# An antibody interface on a MarR-type protein

The site on this HTH MarR-type domain-containing protein from Lactobacillales poses a problem of mixed chemistry. Nonpolar side chains lie beside exposed backbone and closely spaced acidic and basic residues, so a binder must cover the greasy surface without leaving polar groups unpaired. All structures and effects described here were computed, not measured by experiment.

Target sequence: MNTAYLLLNASKKLKYNLNQTMEHYGLTAQQWAVIQRIGQSEESLTAGQISQSLDIDKQTLSGIIKRLEEKNLIVRHRVPTDRRAFLLHLSSDEEKDLRLYKKASEEVLEQFLSPLTLTERETLDHLLSKLQYEGENG

Starting antibody Fv: VH: EVQLVESGAEVKKPGSSVKVSCKASGGIFIAYAITWVRQAPGQGLEWVGGFDHYSRKANYAQKFQGRVTITADESTSTAYMELTSLTSEDTAVYYCARLKNWLFSGFLPWGQGTLVTVSS VL: DIQLTQSPSSLSASVGDRVTITCQASQDISSDLNWYQQKPGKAPNLLIYDAYNLRTGVPSRFRGSGSGTDFTFTISSLQPEDIATYYCQQSYSDSFTFGQGTRLEIK

Computed backbone of the complex, before any changes:
Amino acid sequence: MNTAYLLLNASKKLKYNLNQTMEHYGLTAQQWAVIQRIGQSEESLTAGQISQSLDIDKQTLSGIIKRLEEKNLIVRHRVPTDRRAFLLHLSSDEEKDLRLYKKASEEVLEQFLSPLTLTERETLDHLLSKLQYEGENG
Amino acid sequence: EVQLVESGAEVKKPGSSVKVSCKASGGIFIAYAITWVRQAPGQGLEWVGGFDHYSRKANYAQKFQGRVTITADESTSTAYMELTSLTSEDTAVYYCARLKNWLFSGFLPWGQGTLVTVSS
Amino acid sequence: DIQLTQSPSSLSASVGDRVTITCQASQDISSDLNWYQQKPGKAPNLLIYDAYNLRTGVPSRFRGSGSGTDFTFTISSLQPEDIATYYCQQSYSDSFTFGQGTRLEIK
């Protein structure tokens, strides 16, 4: 049994399920991922920080940001100390729609995890967190 | 990093009003909302209301409707909570806190709290 | 307003114990529930948002779960510094509310 293979396949299945659900609301999975990254961060984010954390090239991300702004889902604010940078934040104009998208995405996650008990989910979270440590083995 | 600093403690007489300020530093003030939570001595937390900078709309807990006004001044990055017709039951520590957005809906950070004492 | 009822109201436990606190909402609030820790004389401190998301820097012994009306907060192995009052708070409606709190003490 190959743990890495199982992890890759599980991730692919989750992404596919999320994309199918979000298409009902006119969003791609990447668009939704950008919204979530902006909203769930404790701090305001620049486009560069989003590009790095989601592994989305800057040209592709620029198009996603433009599309989300056209939908009134995000707003940008210029960084006072760097005129080429901007901070992104969620818009309140479409809050009702955004809450619907959040609920739909949470249902995808719950259905995906439904075969696991609460204890199994706790264990999985712990194990996956350990795998995210970088710089091990030098 | 956002930080919130509240005005100093106040002693008020019944029937008067109090206005507590909350000065924000860091972050983009118009990108988040300031909310207000109070705690009477020995009691739990009670949400008073909040001001949403995006919509420029204040929302108030039903218990405080008609007695509370929450405002913000963008030029000074300061939010205000005014409570009128004070009684001894309004004696509490009044906290301001940031509500970033609906996806990160927990209140973080919090001000240090402002003790308001209502006594004759 | 959406009412939140915490159980128990107070709790004594030993270091190393698993501690469980529940929060019940008067209506379906999806996963829009947050958990706070408050130590005497201090402002509340956010531990968990949206039922299960551990805030960055919060120790992994803290965990939240649940959706709908029934939510659970767990400390897997109680530490001395966990003495505090714990509150749930819903963000489902524009009129936020808190549970009444659970006081946690060490035996």
């Amino acid at each position: 049994m190959n743990t890495a293979y199982l992890l890759l396949n599980a991730s692919k299945k989750l992404k596919y399920n999320l994309n199918q659900t979000m298409e009902h609301y006119g969003l791609t999975a990447q668009q939704w991922a950008v919204i979530q990254r902006i909203g769930q961060s404790e701090e305001s984010l620049t486009a560069g920080q989003i590009s790095q954390s989601l592994d989305i090239d800057k040209q592709t991300l620029s198009g996603i940001i433009k599309r989300l702004e056209e939908k009134n889902l995000i707003v940008r604010h210029r960084v006072p100390t760097d005129r080429r940078a901007f901070l992104l934040h969620l818009s309140s104009d479409e809050e009702k729609d955004l809450r619907l998208y959040k609920k739909a995405s949470e249902e995808v996650l719950e259905q995906f995890l439904s075969p696991l008990t609460l204890t199994e989910r706790e264990t999985l979270d712990h194990l996956l967190s350990k795998l995210q440590y970088e710089g091990e083995n030098g | 990093e956002v930080q919130l600093v509240e005005s100093g403690a106040e002693v008020k007489k019944p029937g008067s009003s109090v206005k507590v300020s909350c000065k924000a530093s860091g972050g983009i003030f118009i990108a988040y909302a300031i909310t207000w939570v109070r705690q009477a001595p020995g009691q739990g937390l009670e949400w008073v209301g909040g001001f949403d900078h995006y919509s420029r709309k204040a929302n108030y807990a039903q218990k405080f409707q008609g007695r509370v006004t929450i405002t913000a001044d963008e030029s000074t990055s300061t939010a205000y909570m005014e409570l009128t017709s004070l009684t001894s039951e309004d004696t509490a520590v009044y906290y301001c806190a940031r509500l970033k957005n609906w996806l990160f809906s927990g209140f973080l950070p919090w001000g240090q709290g402002t003790l308001v004492t209502v006594s004759s | 307003d959406i009412q939140l009822t915490q159980s128990p109201s107070s709790l004594s436990a030993s270091v190393g114990d698993r501690v469980t606190i529940t929060c019940q909402a008067s209506q379906d609030i999806s996963s829009d529930l947050n958990w706070y820790q408050q130590k005497p004389g201090k402002a509340p401190n956010l531990l968990i948002y949206d039922a299960y998301n551990l805030r960055t820097g919060v120790p992994s012994r803290f965990r939240g779960s649940g959706s709908g009306t029934d939510f659970t907060f767990t400390i897997s192995s109680l530490q001395p510094e966990d003495i505090a009052t714990y509150y749930c708070q819903q963000s489902y409606s524009d009129s936020f509310t808190f549970g009444q709190g659970t006081r946690l003490e060490i035996k």

Numbering is sequential along each chain. Binder residues are marked heavy or light, and all others belong to the target. Each trial was compared with the template, the best design up to that point.

## The heavy CDR-H3 loop and its flanks

In trial 1, heavy N101R/L103Y was predicted to bind far worse. Heavy N101 had hydrogen-bonded to the G39 backbone, and heavy L103 had rested against I35, G39, L90 and K102. The variant could not be placed reliably, perhaps because the larger side chains crowded this surface.

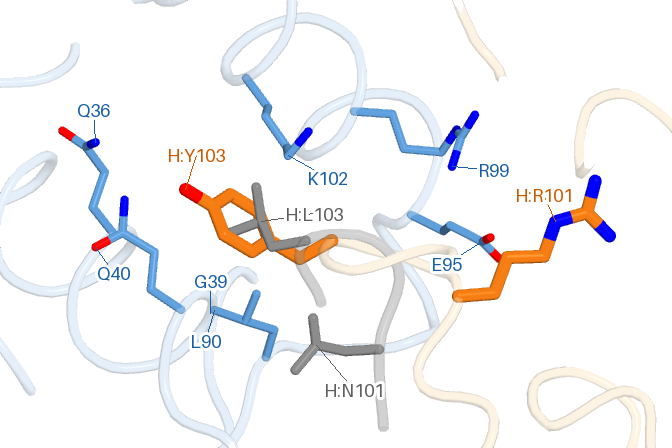
Heavy N101R/L103Y near target G39, L90 and K102, with old side chains gray, new ones orange and target residues blue. Dashes in these pictures mark polar contacts in a single prediction; the text goes by what most predictions agree on, which may be fewer bonds.

Heavy K100H/F104H, in trial 2, was predicted to be severely damaging. Heavy K100 had donated hydrogen bonds to the backbone of I38, S41 and E43, while heavy F104 lay against Q40 and E42. No dependable binding mode emerged. Histidine lacks lysine's reach and steady charge, although either change could have been responsible.

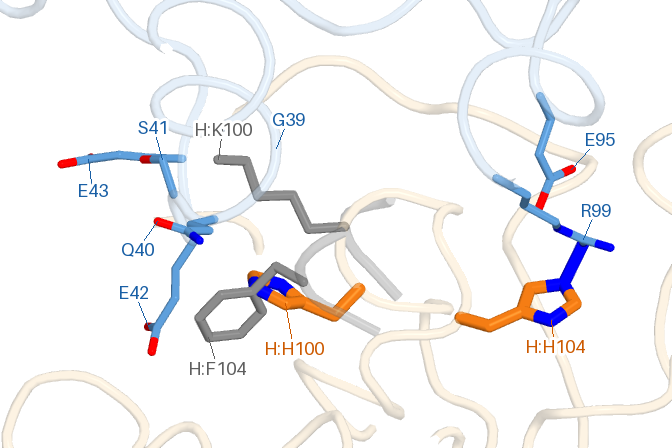
Heavy K100H/F104H near target Q40, S41, E42 and E43.

Trial 3 combined heavy Y54R with light D32W and was predicted to bind better. Light D32 had formed a salt bridge with K102 but sat near the like-charged E106. The tryptophan instead lay along R99, K102 and E106 and hydrogen-bonded to E106, plausibly replacing repulsion with broad contact. Heavy R54 lost the tyrosine's hydrogen bond to H89 and only grazed S92 and D93. Heavy L103 gained contact with L98 and R99 and a backbone hydrogen bond to K102. Both changes entered the template.

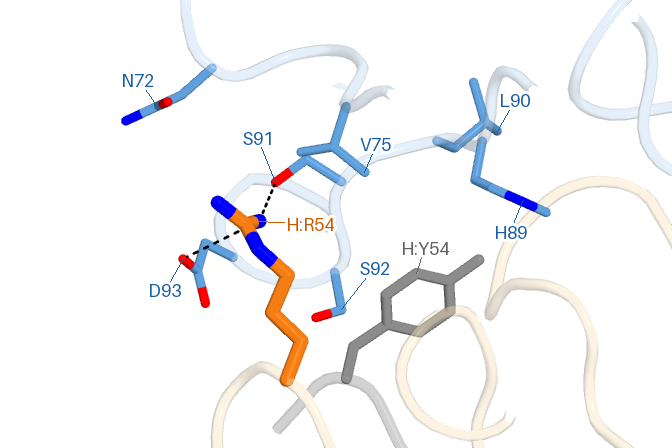
Heavy Y54R near target H89, S92 and D93.

## Around target G39 and L90

Heavy N101A/L103F was predicted to be very harmful in trial 4, and its position on the target was uncertain. Alanine cannot make the asparagine side chain's hydrogen bond to G39, and a rigid ring may have fitted poorly where leucine met L98 and R99.

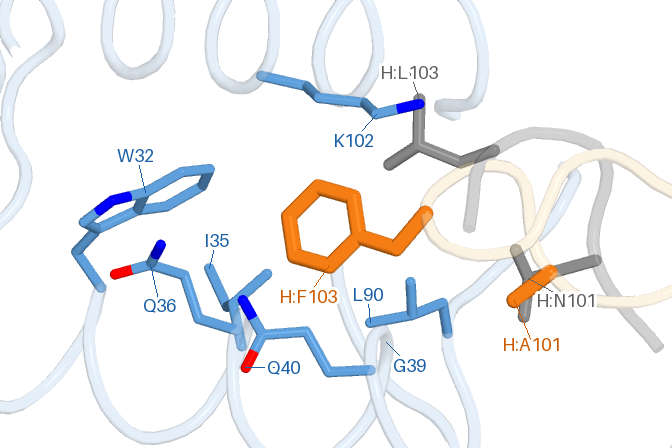
Heavy N101A/L103F near target I35, G39, L90 and K102.

In trial 5, heavy N101S with light F96L was predicted to be tolerated, without a gain. The serine gave up the G39 hydrogen bond and only brushed G39 and L90, so that bond appeared dispensable. Neither residue at light position 96 touched the target consistently. The template was unchanged.

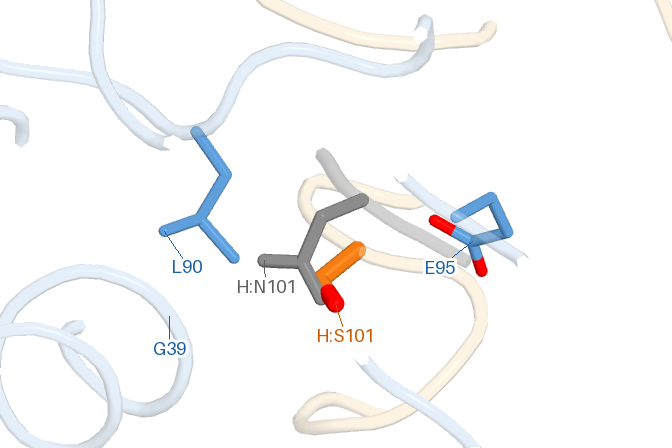
Heavy N101S near target G39, L90 and E95.

Trial 6, heavy R54T/L103W, was predicted to bind much worse. The threonine, like the arginine, scarcely reached S92. The tryptophan left L98 and R99 for a pocket lined by target W32, Q36, G39, Q40, L90 and K102, which heavy F104 occupied in the template. The binder shifted and heavy N101 lost its hold on G39 and L90, suggesting that the large ring had rearranged the loop.

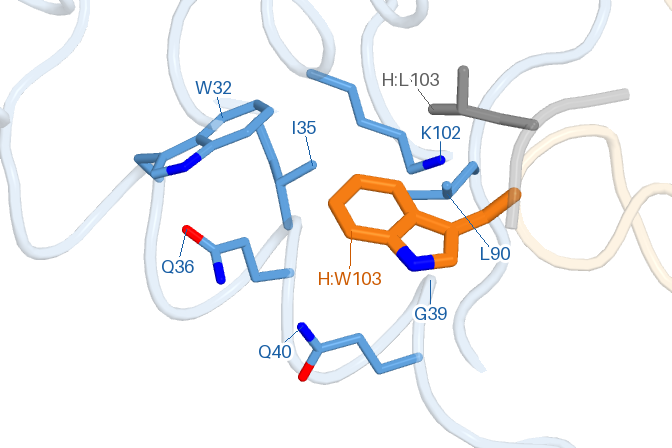
Heavy L103W near target W32, Q36, G39, Q40, L90 and K102.

## The CDR-H1 edge and charged light-chain contacts

A strongly damaging effect was predicted for heavy I30L with light R55E in trial 7. Heavy I30 had leaned on H77, and light R55 had formed a salt bridge with E42. The variant found no reliable placement. Putting an acid opposite E42 is the likelier cause, though it was not tested alone.

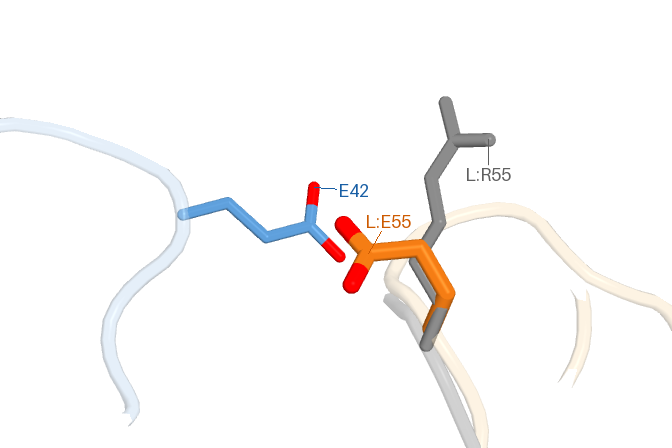
Light R55E near target E42, with the variant laid onto the earlier design's pose.

Heavy A31V with light D50M, trial 8, was predicted to bind far worse. The valine added contact with H77 to the alanine's contact with H89, but the methionine could not reproduce the salt bridge from light D50 to K102. The binder shifted, possibly because of the added bulk or the lost charge pair.

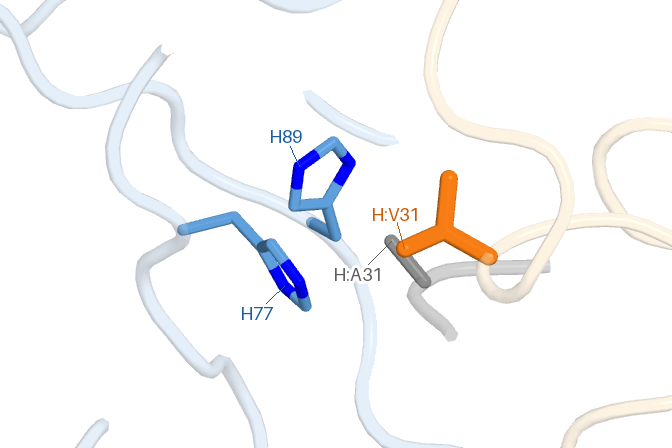
Heavy A31V near target H77 and H89.

## The central pocket and the helix beside it

In trial 9, heavy S55N/F104V was predicted to be highly damaging and gave no trustworthy complex. Heavy S55 had only skimmed S92 and D93, whereas heavy F104 filled the pocket between target W32, Q40 and L90. Valine was probably too small to take its place.

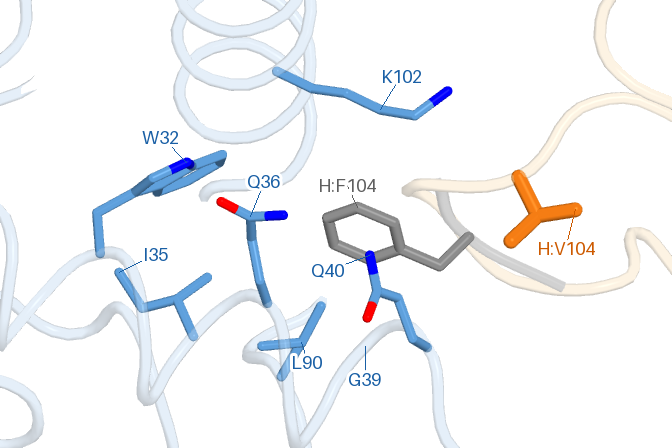
Heavy F104V near target W32, Q36, Q40, L90 and K102.

Heavy N101S alone, in trial 10, was predicted to be advantageous and was carried forward. The serine rested against G39 without the former hydrogen bond or L90 contact. Heavy F104 gained contact with I35, while heavy K100 lost its bond to E43. The smaller residue may have let the phenylalanine settle further into its pocket. The comparison with trial 5 suggests that light F96L had offset this benefit indirectly.

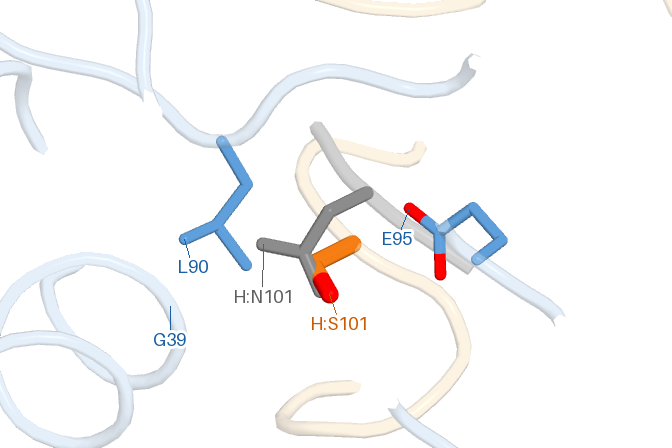
Heavy N101S near target G39 and L90.

Trial 11 paired heavy W102R with light S30Y and was predicted to bind better. The arginine kept the tryptophan's contact with E95 and added a salt bridge to it, despite the nearby positive charge of R99. Where the serine had hardly reached E106, the tyrosine spanned K103, E106 and E107 and hydrogen-bonded to E107. Light S31 also gained hydrogen bonds to E106. Either change could explain the gain, and both joined the template.

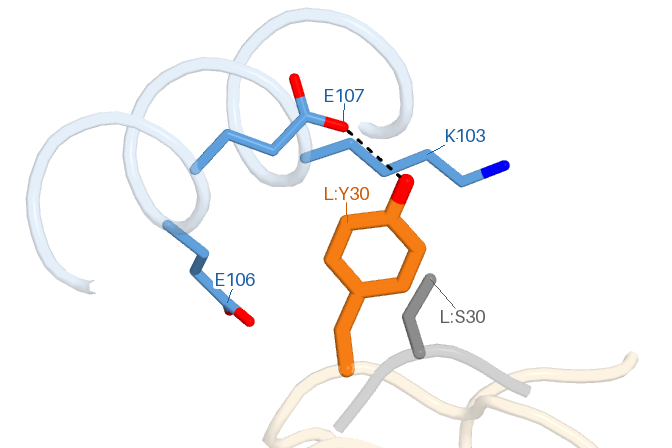
Light S30Y near target K103, E106 and E107.

Light D50L/D94S was predicted to be very harmful in trial 12. Light position 94 had no consistent target contact before or after. The leucine forfeited the K102 salt bridge, and heavy L103 lost its backbone bond to the same lysine. Together with trial 8, this pointed to a need for an acid at light position 50.

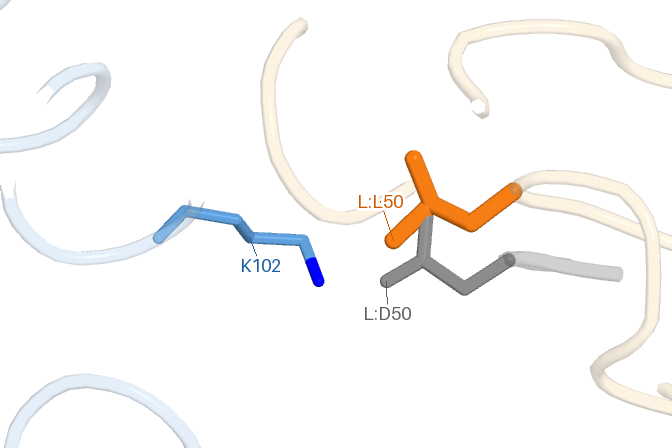
Light D50L near target K102.

## The rim and the helical face

In trial 13, heavy S55Q/L108Y was predicted to be harmless but no better, and was not kept. The glutamine, longer than serine, hydrogen-bonded to the S92 backbone, and the tyrosine lay against E42 as the leucine had. Heavy L103 lost contact with E95, which may have cancelled any benefit.

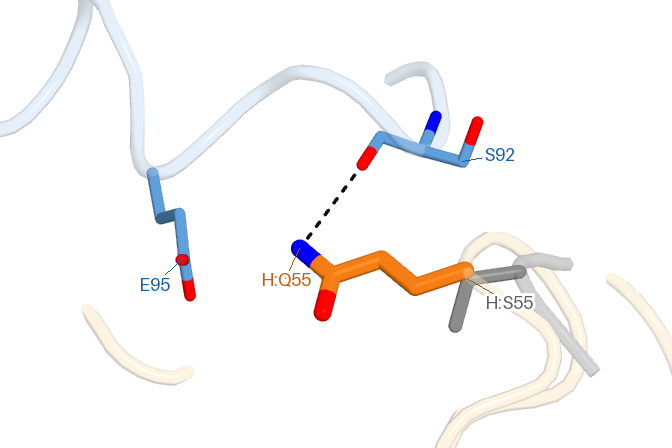
Heavy S55Q near target S92 and E95.

Heavy R102Y/L103D, trial 14, was predicted to bind much worse, with no well-defined complex. The changes removed the charge that paired with E95 and put an acid where leucine had touched E95, L98 and R99. Burying a carboxylate there would probably be costly.

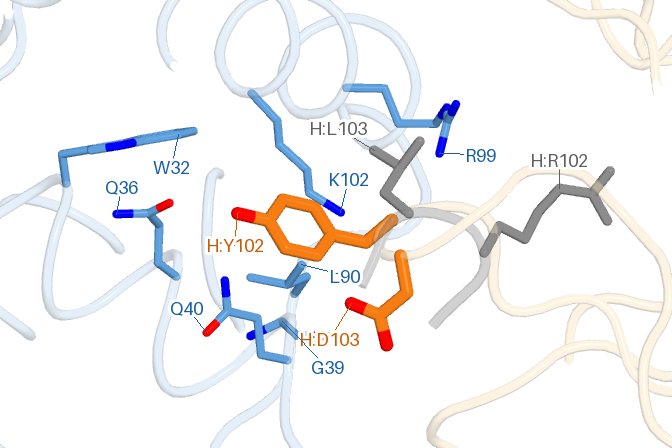
Heavy R102Y/L103D near target L90, R99 and K102.

Trial 15, light Y30D/Y49F, was predicted to be harmful. The aspartate formed a salt bridge with K103 but surrendered the tyrosine's contacts with E106 and E107, and light S31 lost its backbone bond to E106. Light F49 still met Q40. The new charge pair apparently did not make up for the lost ring.

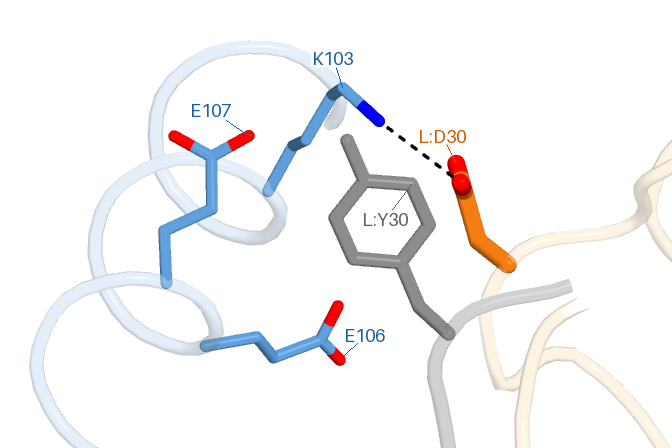
Light Y30D near target K103, E106 and E107.

Heavy S55T with light Y92R was predicted to bind worse in trial 16. The threonine sat closer against S92 than the serine had. Light Y92 had hydrogen-bonded to R99 through its backbone and also bonded to K103, whereas the arginine only grazed R99, perhaps repelled by these basic residues. Light Y30 also lost its bond to E107.

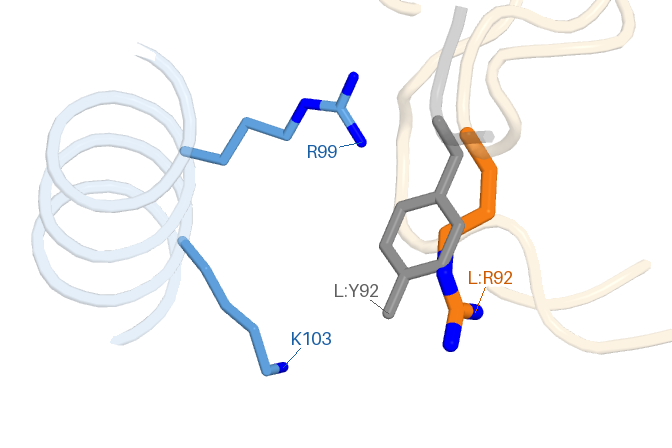
Light Y92R near target R99 and K103.

## The interface as a whole

The best design was the template from trial 11, carrying heavy Y54R/N101S/W102R and light S30Y/D32W. It was predicted to bind far better than the starting antibody, with a confidently modelled interface.

Final design: VH: EVQLVESGAEVKKPGSSVKVSCKASGGIFIAYAITWVRQAPGQGLEWVGGFDHRSRKANYAQKFQGRVTITADESTSTAYMELTSLTSEDTAVYYCARLKSRLFSGFLPWGQGTLVTVSS VL: DIQLTQSPSSLSASVGDRVTITCQASQDIYSWLNWYQQKPGKAPNLLIYDAYNLRTGVPSRFRGSGSGTDFTFTISSLQPEDIATYYCQQSYSDSFTFGQGTRLEIK

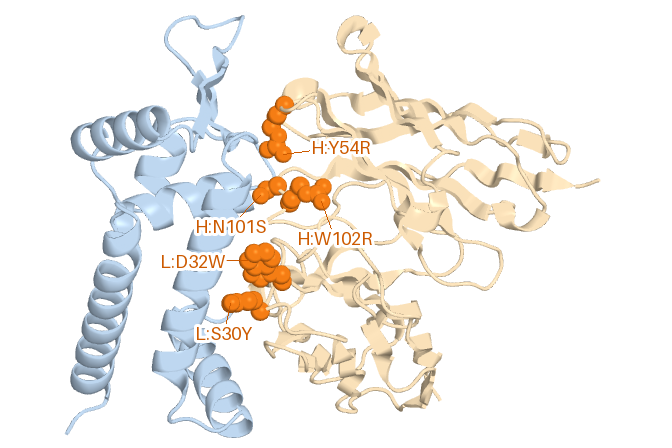
The final complex, with the target pale blue, the binder pale orange and side chains that differ from the start as orange spheres.

The predictions favored a heavy CDR-H3 with phenylalanine at 104 in the pocket by I35 and L90, leucine at 103 against L98 and R99, and a small serine at 101 beside G39. Lysine at heavy 100 engaged the target backbone, and arginine at heavy 102 paired with E95. On the light chain, they favored aromatic residues able to hydrogen-bond at 30, 32 and 92, covering the helix from R99 to E107, together with an acid at 50 for K102 and a base at 55 for E42.

The predictions disfavored aromatic or acidic residues at heavy 103, replacement of heavy F104, loss of either of those light-chain salt bridges, and charged residues at light 30 or 92. Extra contact with S92 brought no evident benefit. Only heavy N101S was tested alone, so the other preferences remain inferences from paired changes.